# Point mutations in a minibinder against an archaeal BlaI/MecI/CopY family regulator

The starting design is a 91-residue minibinder that rests mainly through its third and fourth helices on the target, an archaeal transcriptional regulator of the BlaI/MecI/CopY family.

Target sequence: MDYRRLEGDEAVDHILQVLREAGRPLTTKEVQEETEKRRVQCPDSTVVFLNRLRRKGVIEGERSRERRGWVWWVQP

Starting design: SNKNITAEGLAKVAKKVLKERGLSQKAVDAGAKAVIREYAKYLGQDDKFLVALRKALVKALPKVDASMKDPKAAGLVATLIIELIIYYMEN

Predicted starting complex, target first:
């Protein structure tokens, strides 16, 4: 894997863009797939980074039994 | 809620995911062992613990379960374990 690892504000902006463009809650796998399509990588691992952003209030997230994992979104 | 997080409790979370995914008993035991080891190593450092645990699972599971030889499968299971551990630590 030779994709560029995003850091700082660029990584946050990437996640916000992915979730805004989706227009629906995404699973961790879907966020990771969108990240790979753009040939970049999140800091640490995707799930840990997303959880950090959720704890900071940057994005929303909750566990979904139906989706068998966490789903992530941004407020409109 | 008041929650007393222990390495044993977190190991049970990993075992649950591995059992639900139909992995071998060797994989269930390896996952539990990885949780206990990484939690002790990164006590009080939850993000470091979670990152280290995911890496440890991706490395260990293929060694003990043939279904995990596919890196995407090992990565998916490892991520599911991390996701449930995050939920458990907060609820």

Binder helix 3 lies against target D44, V48, R52 and R55. Helix 4 runs across target T28, V47, N51 and R54, all in helices, and reaches the strand residues R63, G69 and W70. All structures and outcomes described here are computed predictions, unverified by experiment. Each round makes one mutation in the best design so far, called the reference, and is judged against it.

Round 1. With E90→I applied, predicted binding to the target is greatly reduced. On helix 4, E90 forms a salt bridge with target R54, whereas the isoleucine variant cannot be placed reliably on the target. The likely cause is that a hydrocarbon side chain offers the arginine no countercharge.

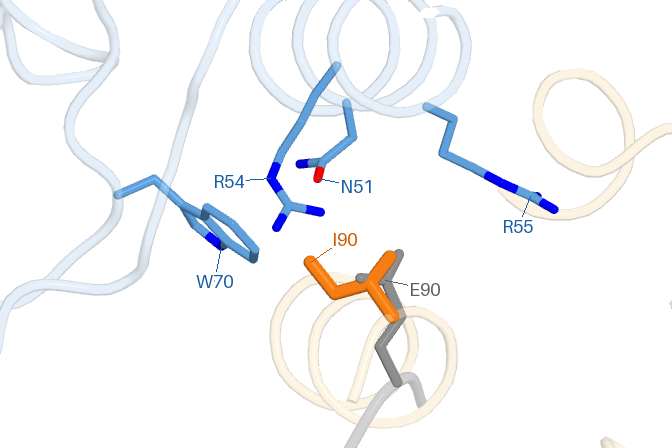
Binder E90→I beside target N51, R54, R55 and W70, with the old side chain gray, the new one orange and target residues blue. These views use one predicted model apiece and draw its polar contacts as dashes; the text follows the consensus of the predictions, so the two can differ.

Round 2. Owing to E83→S, the modelled complex weakens sharply. E83, on helix 4, hydrogen-bonds to target T28, lies against V47, G69 and W70, and shares a backbone hydrogen bond with W70. The variant has no dependable binding mode, probably because serine is too short to span these partners.

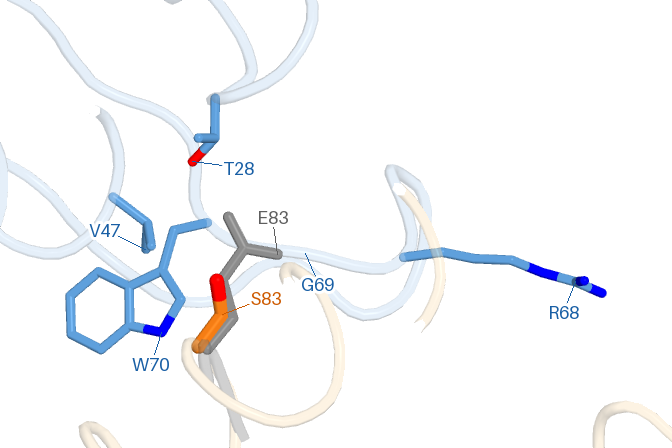
E83→S laid onto the reference pose, with target T28, V47, R68, G69 and W70.

Round 3. One would expect the L80→N variant to bind the target much more tightly than the reference does. L80, on helix 4, only grazes target R68, while asparagine hydrogen-bonds to that residue's backbone. Binder E83 loses its contact with target V47. A polar amide plausibly suits this exposed strand backbone better than leucine, and the variant becomes the reference.

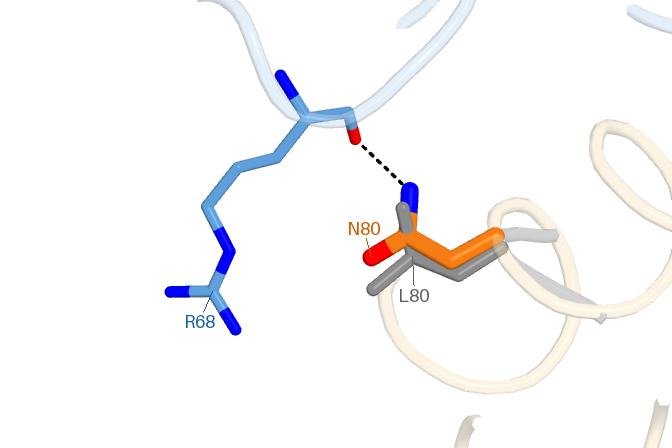
L80→N beside target R68.

Round 4. The predicted binding verdict for I86→H is much worse. I86, on helix 4, sits against target N51 and W70, and with histidine no trustworthy complex emerges. A flat, polar ring may be a poor substitute for an aliphatic side chain next to the tryptophan.

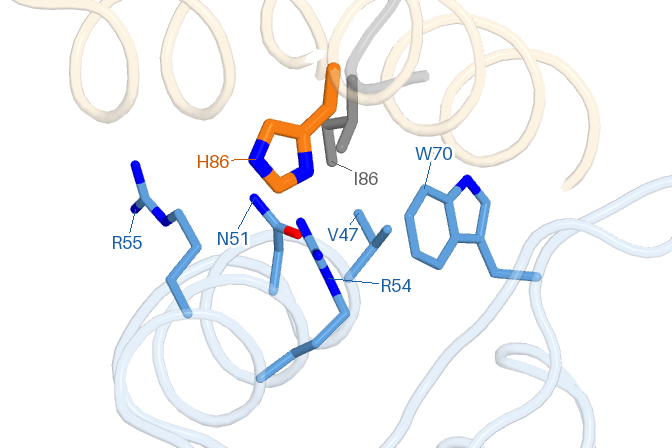
I86→H laid onto the reference pose, with target V47, N51, R54, R55 and W70.

Round 5. With N80→Q applied, predicted binding is roughly maintained. Glutamine loses the hydrogen bond to the target R68 backbone and only brushes that residue, while binder E83 regains target V47. That bond alone therefore seems not to explain the advantage of asparagine over leucine, and the amide's polarity may also count. The reference keeps N80.

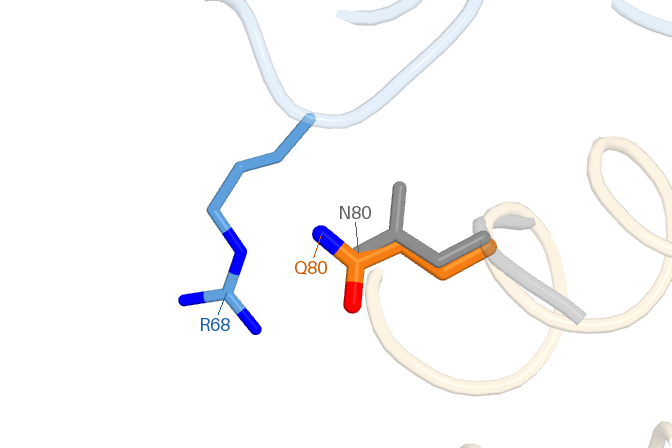
N80→Q beside target R68.

Round 6. Owing to N80→H, the computed complex weakens. The bond to the target R68 backbone disappears and histidine finds no lasting partner, although binder E83 again touches target V47. Since glutamine gives up the same bond without clear cost, the stiffer ring may simply fit this site less well than an amide.

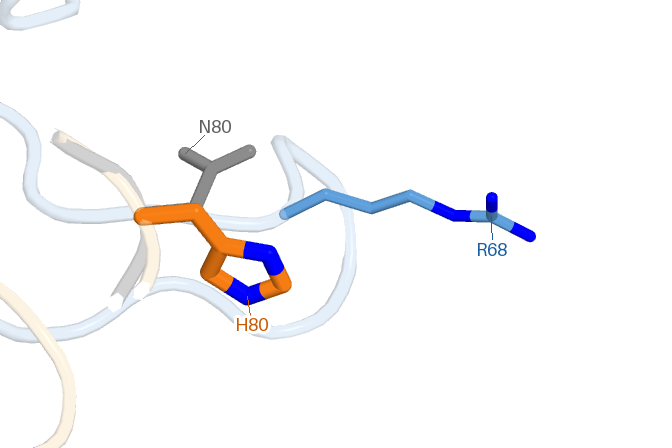
N80→H beside target R68.

Round 7. One would expect the E83→I variant to bind far more weakly than the reference. The glutamate hydrogen-bonds to target T28 and the W70 backbone, which an isoleucine side chain cannot do. The variant's placement is uncertain, suggesting that hydrophobic bulk does not replace these polar contacts.

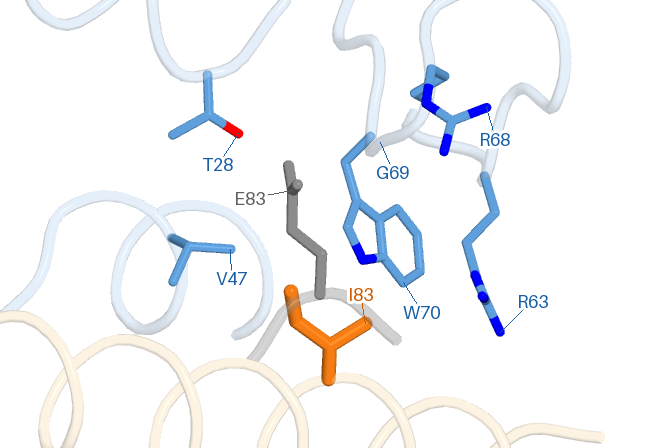
E83→I among target T28, V47, R63, R68, G69 and W70.

Round 8. For D47→Y, the verdict on predicted binding is a large loss. D47, on helix 3, rests on target V48 and forms salt bridges with R52 and R55. Tyrosine yields no convincing arrangement of the two proteins, presumably because it removes the charge that pairs with these arginines and adds a large ring.

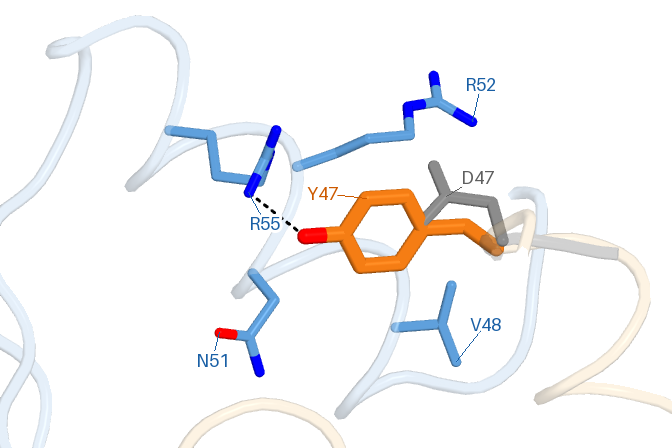
D47→Y beside target V48, N51, R52 and R55.

Round 9. With I86→Q applied, binding is predicted to fall steeply. The isoleucine's packing against target N51 and W70 gives way to a poorly defined complex. As with histidine, a more polar side chain appears ill suited to this spot.

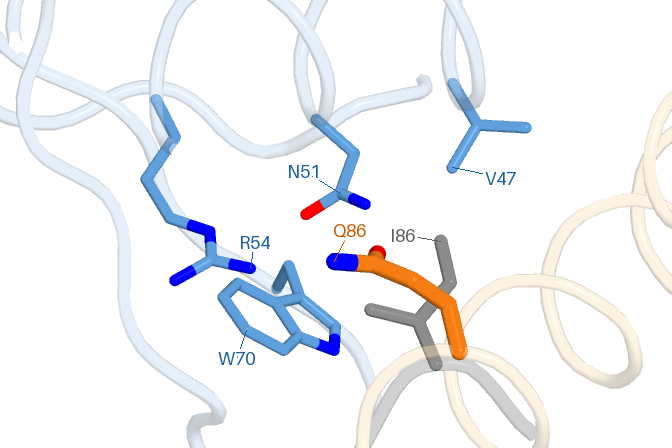
I86→Q laid onto the reference pose, with target V47, N51, R54 and W70.

Round 10. Owing to L76→D, the modelled complex strengthens. L76, on helix 4, leans on target K29. Aspartate keeps that contact and adds a salt bridge to the lysine, the probable source of the gain. D76 joins N80 in the reference.

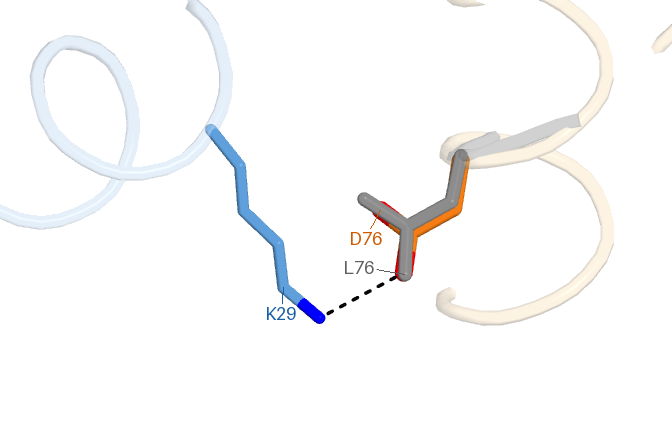
L76→D beside target K29.

Round 11. One would expect the E83→K variant to hold the target much more weakly than the reference. Lysine reverses the charge and cannot accept the hydrogen bonds that glutamate takes from target T28 and the W70 backbone. No reliable docking results, and repulsion from the basic target surface may contribute.

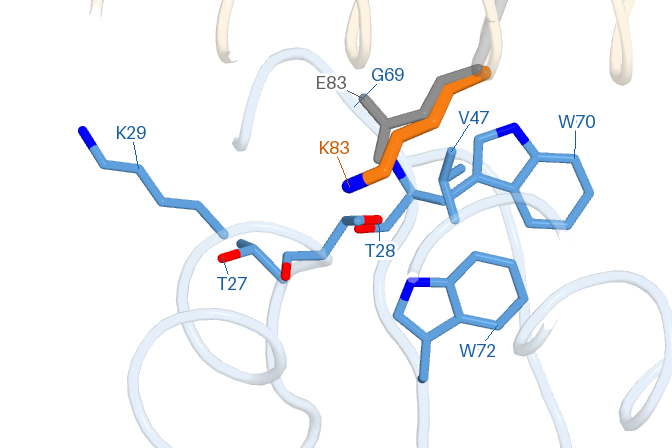
E83→K laid onto the reference pose, with target residues including T28, K29, G69 and W70.

Round 12. The computed binding verdict for I86→Y is worse. Tyrosine keeps the contact with target N51 but leaves W70 for V48 and R55. Binder Y87 also loses target W70, and target R55 switches its salt bridge from binder D47 to E90. The larger ring seems to disturb the neighbouring contacts, at the expense of packing on the tryptophan.

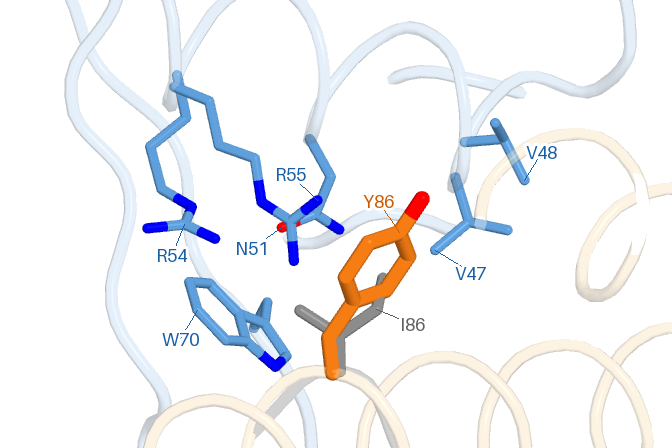
I86→Y among target V47, V48, N51, R54, R55 and W70.

Round 13. With N80→M applied, predicted binding is reduced. Methionine gives up the bond to the target R68 backbone and makes no persistent contact of its own, while binder E83 regains target V47. Together with the leucine result, this suggests that a hydrophobic side chain serves less well here than an amide.

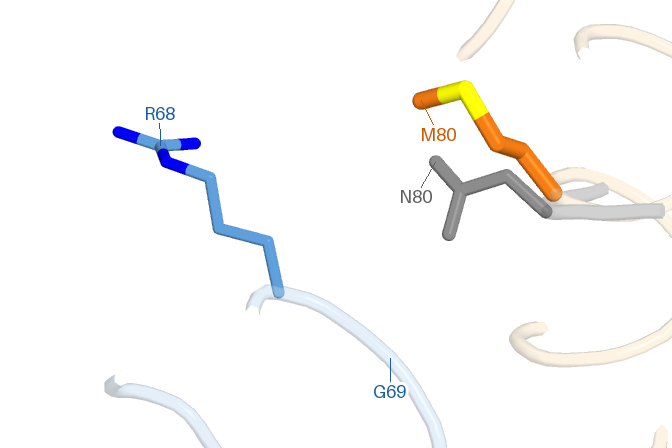
N80→M beside target R68 and G69.

Round 14. Owing to T79→N, the complex is predicted to weaken. In the reference, T79 on helix 4 nestles against target T28 and V47. Asparagine keeps V47 but trades T28 for a hydrogen bond to target Q32. Elsewhere, binder E83 gains target V47 and binder D47 loses target V48. The new bond apparently does not repay the lost packing.

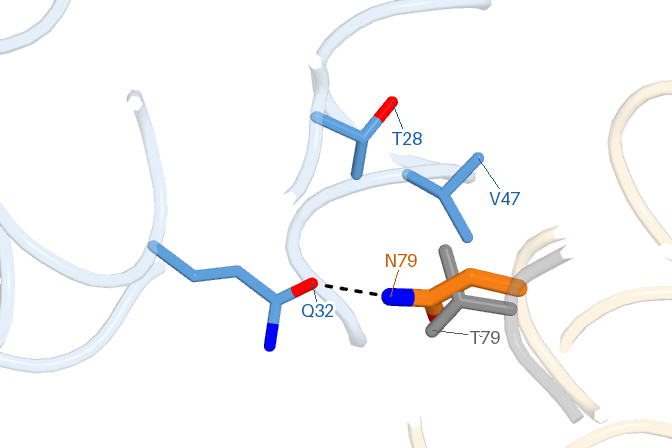
T79→N beside target T28, Q32 and V47.

Round 15. One would expect the E83→R variant to bind far less tightly than the reference. Glutamate fits against target T28, G69 and W70, whereas the arginine variant has no well-defined position on the target. Like lysine, arginine is a long, positive hydrogen-bond donor at a site that seems to need an acceptor.

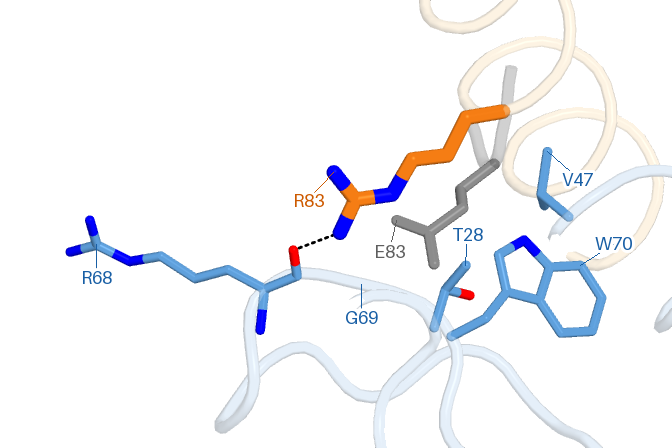
E83→R among target T28, V47, R68, G69 and W70.

Round 16. For L84→E, the verdict on predicted binding is an improvement. L84, on helix 4, lies against target R63, and glutamate turns that contact into a salt bridge. As at position 76, pairing with a basic residue's charge appears more useful than simply touching its side chain. E84 is carried into the reference.

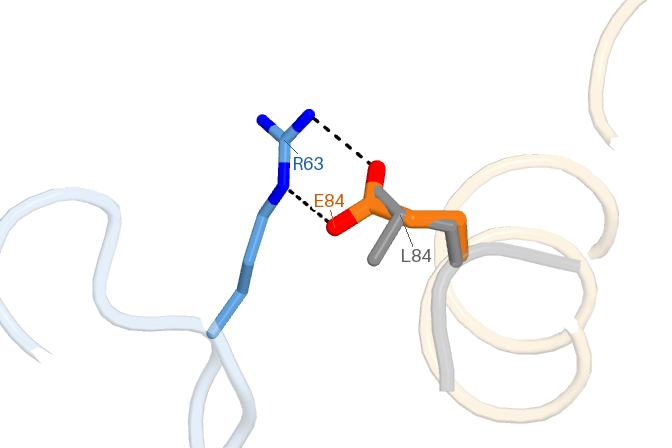
L84→E beside target R63.

Round 17. With E84→R applied, modelled binding is reduced. Arginine still touches target R63, but the salt bridge gives way to adjacent positive charges, and binder K72 now also sits near target K29. Lost attraction and added repulsion probably explain the decline, and the reference keeps E84.

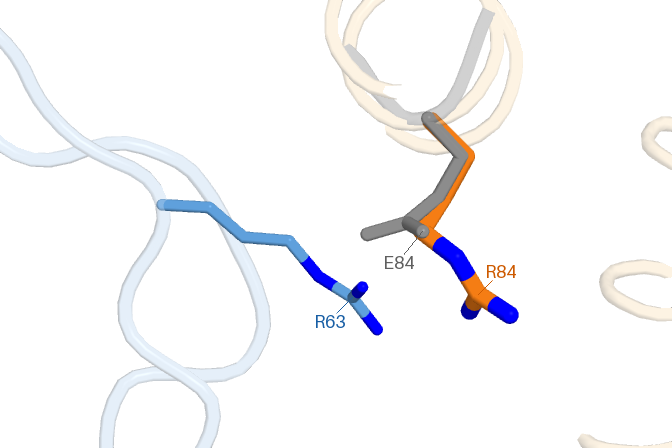
E84→R beside target R63.

The best design of the series is L76→D/L80→N/L84→E. It ranks far above the starting design, and its interface is predicted with confidence.

Final design: SNKNITAEGLAKVAKKVLKERGLSQKAVDAGAKAVIREYAKYLGQDDKFLVALRKALVKALPKVDASMKDPKAAGDVATNIIEEIIYYMEN

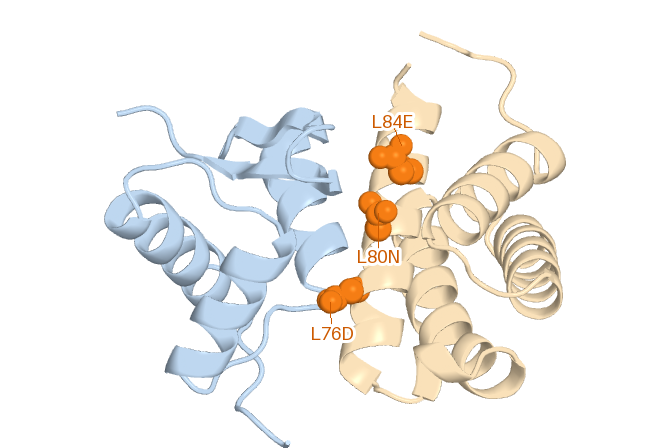
The whole final complex, with the target pale blue, the binder pale orange and the side chains of L76→D/L80→N/L84→E as orange spheres.

The predictions favor a binder that meets this basic surface with acidic side chains: D47 for target R52 and R55, D76 for K29, E84 for R63, and E90 for R54. They also favor glutamate at binder position 83, where it hydrogen-bonds to target T28 and the W70 backbone and where every replacement tried is far worse. At binder position 80, beside target R68, the amides asparagine and glutamine do about equally well.

Between these polar contacts, the predictions favor compact, branched side chains, with binder T79 against target T28 and V47, and binder I86 against N51 and W70. Binder V51, I82 and Y87 add further packing but are not varied here. The changes to avoid in the binder are removing or reversing the interface's negative charges, placing leucine, methionine or histidine at 80, asparagine at 79, and polar or bulky aromatic side chains at 86.